Designing a nanobody against a bacterial PqqD family protein

This site on a bacterial PqqD family protein asks a binder to cover oily side chains while accommodating the charged groups among them. Strands, a short helix and loops present leucine, methionine and tyrosine alongside aspartate, glutamate and lysine. Burying the oily groups is generally favorable, but pulling a charge out of water without offering it a partner is costly. All structures and binding outcomes here come from computational prediction, not measurement.

The target sequence is: MKPETRLGPNTADVAAKVIDGEAIIMNLANGLYFSMDEVGSAVWEMVEAGFSLGEMSDRLQARYDADRETIAGDVNRIAQQLLDEGLVVETEADAPLNDGPGGDGGGGSYAAPTLNRYDDMADLLALDPPMPGLGALPE

The starting nanobody is: DVQLVESGGGLVQPGGSLRLSCAASESSFGGYAAAWYRQGPGEQRELVAVILANDVAFYADSVKGRFTISRDNAKNMVYLLMSNLRPEDTAVYYCNRKSGSPWGQGTQVTVSS

This is the structural model for those sequences.
Amino acid sequence: MKPETRLGPNTADVAAKVIDGEAIIMNLANGLYFSMDEVGSAVWEMVEAGFSLGEMSDRLQARYDADRETIAGDVNRIAQQLLDEGLVVETEADAPLNDGPGGDGGGGSYAAPTLNRYDDMADLLALDPPMPGLGALPE
Amino acid sequence: DVQLVESGGGLVQPGGSLRLSCAASESSFGGYAAAWYRQGPGEQRELVAVILANDVAFYADSVKGRFTISRDNAKNMVYLLMSNLRPEDTAVYYCNRKSGSPWGQGTQVTVSS
């Protein structure tokens, strides 16, 4: 994907919550759910804020002690994984919707983000559309 | 295979509260997600609340702010605390925890003046 690409949550099918540096994301269309910690949860918050992939890389470089090429590669990889799992959609926005997650300055320890996948409740969580309310309101 | 038993339903006035319980026979709920569903007369079963293995919970819009799902692994129980009940909450409530597990008999909740 190009650095100018902007992604947003697939609110039609997805419920998500970020708690204590962990993002939990449910795809109610297929009943799979996912987790990301630390860097991955920050990426999810920037997806919610409408940042481009390039803007995400800039923000992560300002927060973490890793080079830009490593961060940009990881952002691209995670963004593609989120897209492939139906958790995000490409948006037409020209700018972020808000300021996104705050940072406490630079030099934090960087770990490459991972998207962890769980299928133990797939039949139980997969909803027959049209139940859009549950998918749109994480708590 | 674990049998799940729902209990705690009953007749309650609007604005009232009930706590539903979901018990597994000799098995633990630890390490698994769990969910509550309800089915009103002539309706399809709908998801009400889910609690994931890491205790993160999600709720249907119609119950958000009024219902709380919780788990007590020491007692091998999952609960649904229902507050500020409304007539539209009238349904048979079911719990389940894993794809392929059979549904229990459910517990009837009736909210009527």

Residues are numbered sequentially along each chain, without an antibody numbering scheme. At the outset, the binder's CDR2 loop lies against the target's strands, its framework residues Tyr37 and Trp103 meet target Leu124, and Ser99 in CDR3 hydrogen-bonds around the start of the helix. Each variant is compared with the parent sequence, meaning the best design so far.

The first mutation is N54K in CDR2, where binder Asn54 only grazes target Glu22 and Ile24. If you make this change, predicted binding goes up sharply. Lys54 rests against Glu22 and forms a salt bridge with it, while binder Leu52 picks up target Ile24. Pairing the acid with a positive charge is the likely source of the gain. N54K joins the parent sequence.

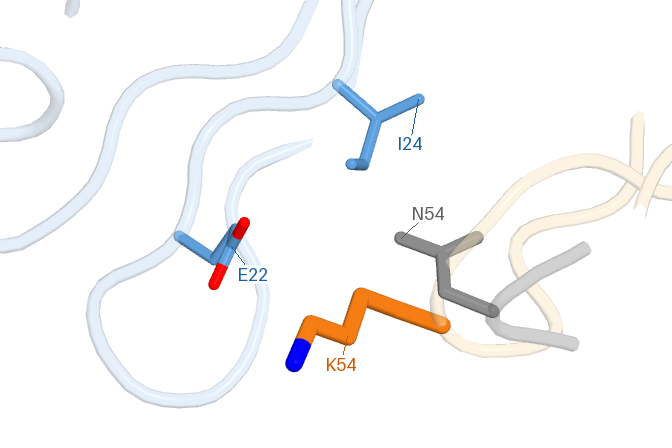
N54K beside target Glu22 and Ile24, with the old side chain gray, the new one orange and target residues blue. In every panel, a dashed line is a polar contact in that particular model; the text follows the consensus of the predictions, so the two can differ.

A57T+Y59W also alters CDR2. Binder Ala57 makes a backbone hydrogen bond to target Lys17, and Tyr59 brushes target Gly133 and Leu134. With this pair, the binder is predicted to grip about as well as before. Trp59 reaches target Leu137, but the hydrogen bond and some packing elsewhere disappear, so gains and losses may cancel. The parent sequence stands.

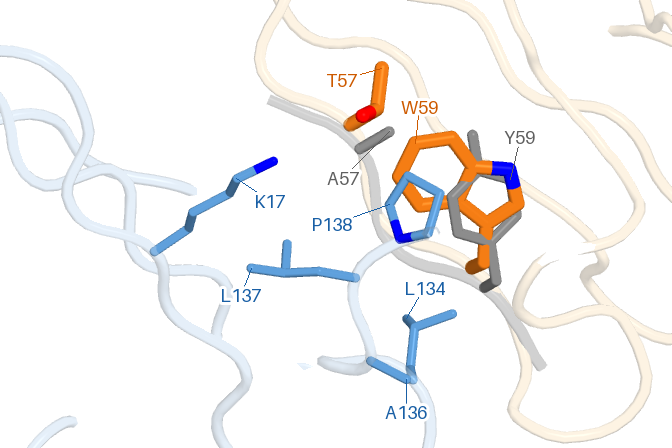
A57T+Y59W near target Lys17, Leu134 and Leu137.

K98I replaces a CDR3 lysine in faint contact with target Asp120, Met121 and Leu124. Computationally, this variant binds far less favorably than the parent sequence, and no reliable pose emerges. The lysine's sparse contacts do not explain this, though its charge may suit the acidic neighborhood.

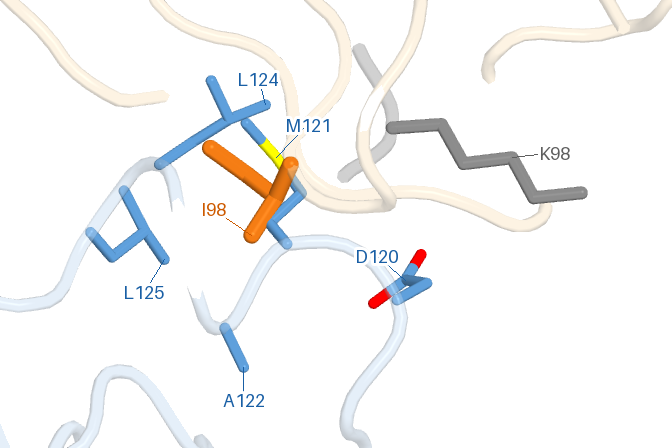
K98I laid onto the parent sequence's pose, near target Asp120, Met121 and Leu124.

In A35P+L52V, binder Ala35 starts out just within reach of target Met121, while Leu52 lies against target Ile24, Met26 and Tyr33. The prediction is a much worse binder. Pro35 packs against Met121, but the shorter Val52 keeps only Tyr33. Lost hydrophobic coverage could be responsible, as could a proline straining the strand it sits in; the pair cannot separate these causes.

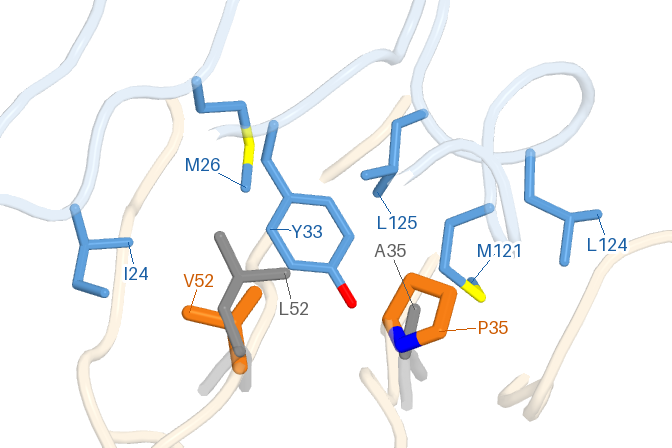
A35P+L52V with target Ile24, Met26, Tyr33 and Met121.

V50I adds a carbon to binder Val50, a CDR2 residue seated against target Met26 and Leu125. In the model, this appears to compromise binding. Ile50 touches the same two residues, which suggests that the added bulk crowds a space valine already fills.

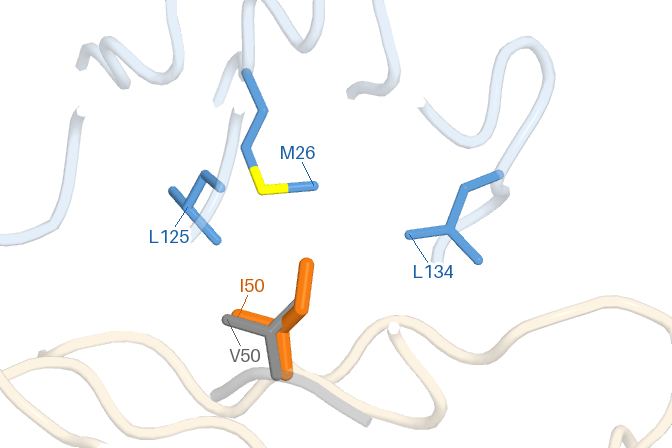
V50I beside target Met26, Leu125 and Leu134.

A53P+Y59W changes binder Ala53, which skims target Ile24, and revisits Tyr59, lightly touching target Gly133 and Leu134. The predicted change in binding is an increase. Pro53 settles against target Tyr33, and binder Leu47 gains target Leu125, although the Ala57 hydrogen bond is lost. Trp59 only skirts the target loop. Proline may help by stiffening CDR2 and covering an aromatic ring, but neither mutation is tested alone. Both join N54K in the parent sequence.

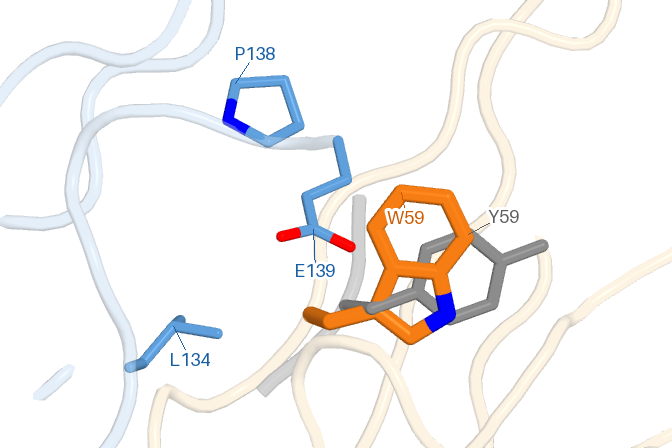
Y59W near target Leu134, Pro138 and Glu139.

A33G+A35E changes two CDR1 alanines. Binder Ala33 nestles against target Tyr33 and Met121, and Ala35 lies at the fringe of target Met121 and Leu125. Make both mutations and predicted binding falls steeply, with no trustworthy pose. Glycine removes a packing methyl group and glutamate brings a charge toward an oily patch, so either could be at fault.

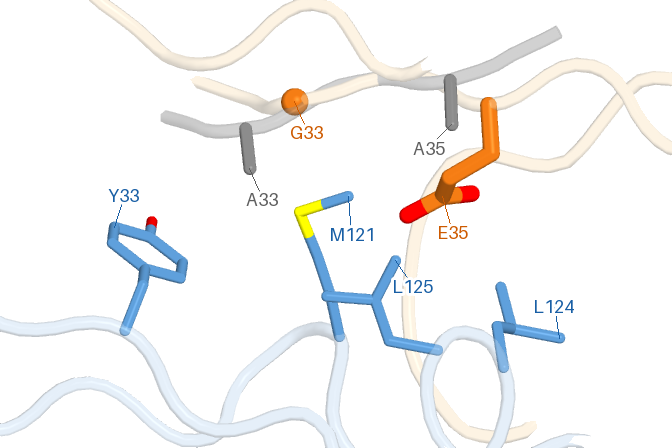
A33G+A35E near target Tyr33, Met121 and Leu125.

A33V enlarges that same binder alanine beside target Tyr33 and Met121. With valine here, the modelled grip is weaker. Val33 keeps both partners, while binder Leu47 loses target Leu125. A branched side chain may be too wide for this spot.

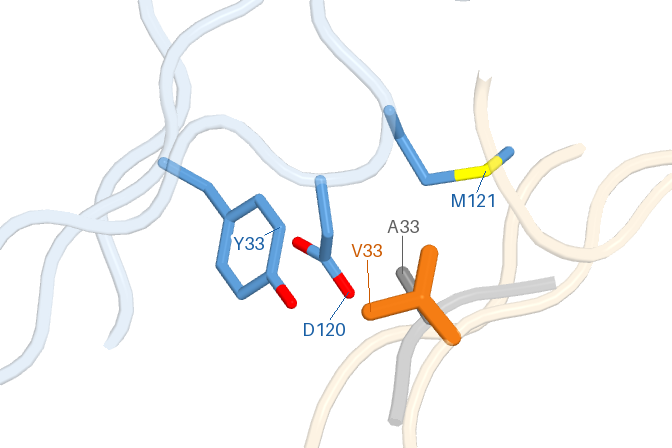
A33V with target Tyr33, Asp120 and Met121.

V50L returns to the binder valine against target Met26 and Leu125. The computed binding is less favorable than that of the parent sequence. Leu50 retains both partners, but neighbors rearrange: binder Phe58 trades target Ala16 for Leu134, and Leu47 reaches target Met131. Since isoleucine and leucine both fall short, size probably matters more than where the side chain branches.

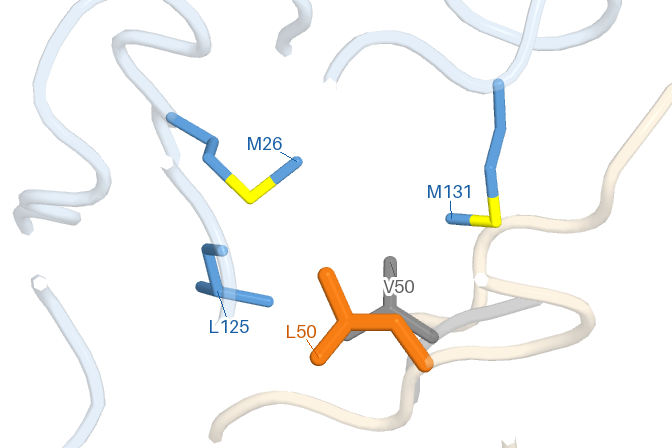
V50L beside target Met26, Leu125 and Met131.

L52Y+P53L replaces binder Leu52, which spans target Ile24, Met26 and Tyr33, and Pro53, which rests on that tyrosine. The model suggests a neutral change. Tyr52 exchanges target Ile24 for Leu125, and Leu53 covers target Ile24, Tyr33 and Tyr118. Binder Val50 loses target Met26, among other losses, so the larger residues seem mainly to redistribute the packing. Neither is kept.

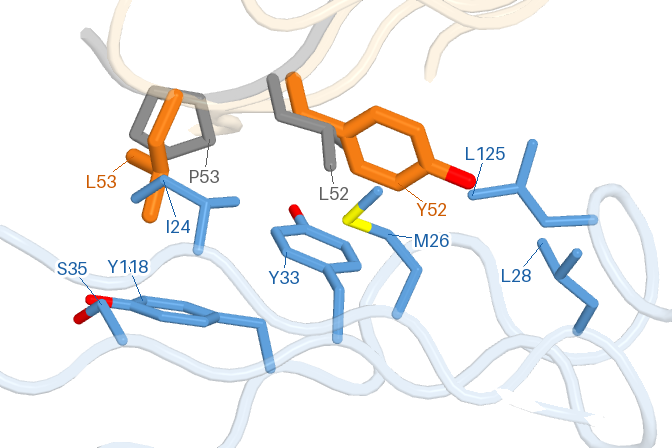
L52Y+P53L among target Ile24, Met26, Tyr33, Tyr118 and Leu125.

K98S puts a small polar residue in place of the binder lysine hovering near target Asp120, Met121 and Leu124. This appears to compromise predicted binding severely. Ser98 touches Asp120, but the binder shifts, and its Leu47 and Val50 both leave target Leu125. Oily and polar replacements have now both fared badly, so lysine's charge or length may help position the loop, even without a visible salt bridge.

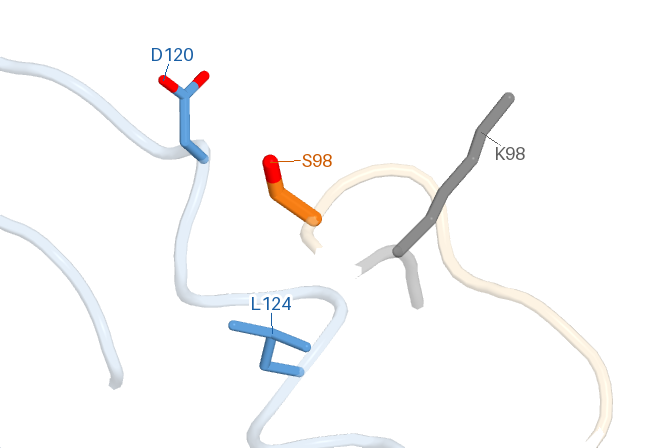
K98S near target Asp120 and Leu124, with the old binder laid onto the new pose.

S99G removes the side chain of binder Ser99, which hydrogen-bonds to the backbone of target Asp120, Ala122 and Asp123, and to the Asp123 side chain. The computed effect on binding is a large decrease. Gly99 scarcely reaches Asp123, the pose moves, and packing on target Leu125 and Ile24 is lost. Serine's hydroxyl probably anchors the loop to the helix, whereas glycine lacks that group and adds flexibility.

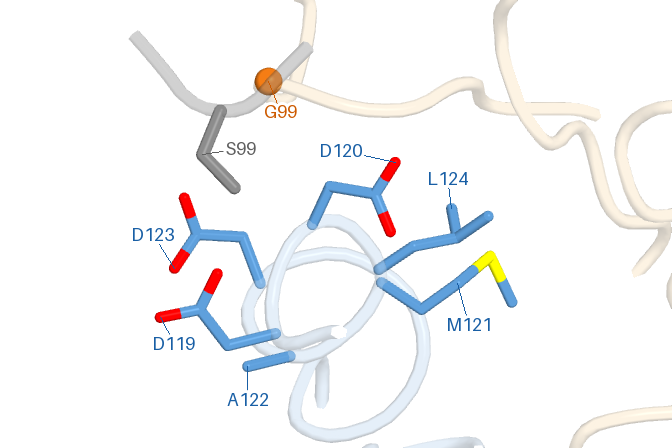
S99G beside target Asp120, Ala122 and Asp123.

F58Y adds a hydroxyl to binder Phe58, a CDR2 ring lying on target Ala15, Ala16 and Met26. If you make this mutation, predicted binding stays put. Tyr58 hydrogen-bonds to the Ala16 backbone and extends to target Leu134, Gly135 and Ala136. The new bond may merely repay the cost of taking the hydroxyl out of water. The parent sequence keeps phenylalanine.

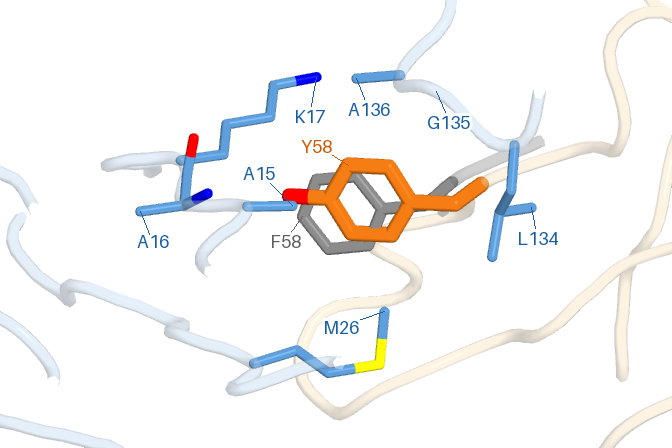
F58Y with target Ala15, Ala16, Met26 and Leu134.

A33D places an acid where binder Ala33 meets target Tyr33 and Met121. With it, the binder is expected to grip far worse. Asp33 hydrogen-bonds to the tyrosine but sits close to target Asp120. Repulsion likely compounds the crowding suggested by valine, outweighing the new bond.

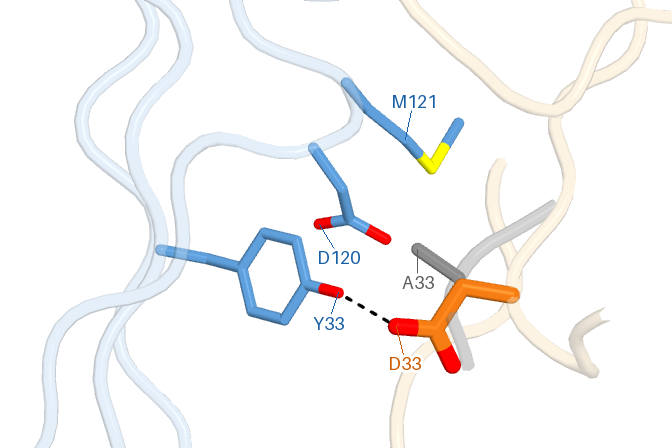
A33D beside target Tyr33, Asp120 and Met121.

K54D reverses the charge of binder Lys54, which lies along target Ile24 and forms the salt bridge with Glu22. Computationally, this variant binds much less favorably than the parent sequence. Asp54 loses that packing and faces Glu22 with a like charge. Together with N54K, this supports charge pairing as the reason lysine suits the position.

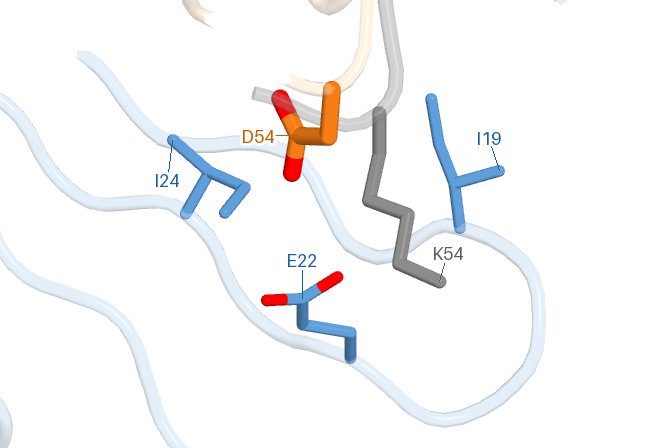
K54D near target Ile19, Glu22 and Ile24.

Y32N+A57T changes binder Tyr32 in CDR1, only marginally in contact with target Asp120, and Ala57, which by now has no stable partner. The predicted result is an essentially unchanged binder. Asn32 meets target Tyr33 and Tyr118, while Thr57 stays clear of the target. Both positions seem peripheral, and the pair is not adopted.

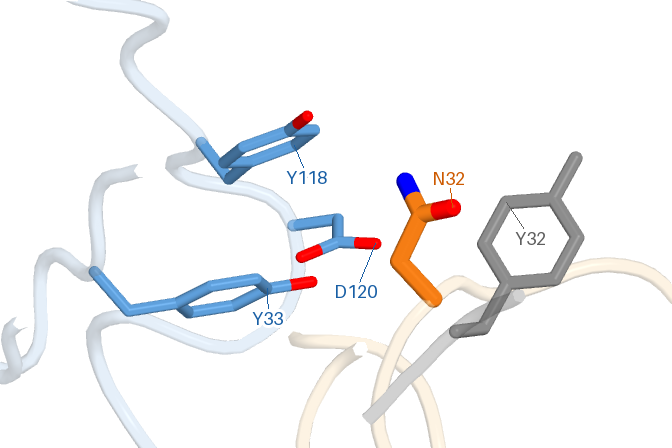
Y32N near target Tyr33, Tyr118 and Asp120.

The best design overall carries A53P+N54K+Y59W. It is predicted to bind far better than the starting nanobody, although confidence in its interface is moderate.

Its sequence is: DVQLVESGGGLVQPGGSLRLSCAASESSFGGYAAAWYRQGPGEQRELVAVILPKDVAFWADSVKGRFTISRDNAKNMVYLLMSNLRPEDTAVYYCNRKSGSPWGQGTQVTVSS

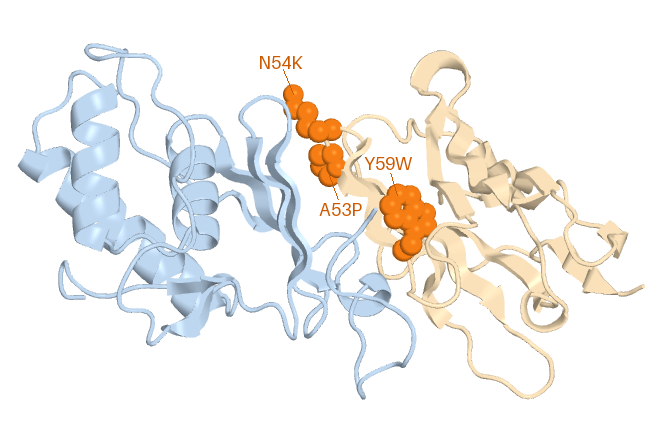
The whole final complex, with the target pale blue, the binder pale orange and side chains that differ from the start as orange spheres.

The predictions favor a closely fitted hydrophobic center with polar anchors around it. On the binder, that means alanine at 33 against target Tyr33 and Met121, valine at 50 against target Met26 and Leu125, a sizable hydrophobic residue at 52, and an aromatic ring at 58. Binder Tyr37, Asn96 and Trp103 surround target Leu124, though no variant tests them. The favored anchors are binder Lys54, paired with target Glu22, and Ser99, bonded at the start of the helix, with Lys98 retained beside it. Binder Pro53 and Trp59 are supported only as a pair.

The predictions argue against extra bulk at binder positions 33 and 50, acids at 33 and 54, and loss of the side chains at 98 and 99. Alanine at 35 is the cautious choice, since both replacements occur in pairs that fare poorly. Across these models, this target rewards fit and complementary charge more reliably than added contact.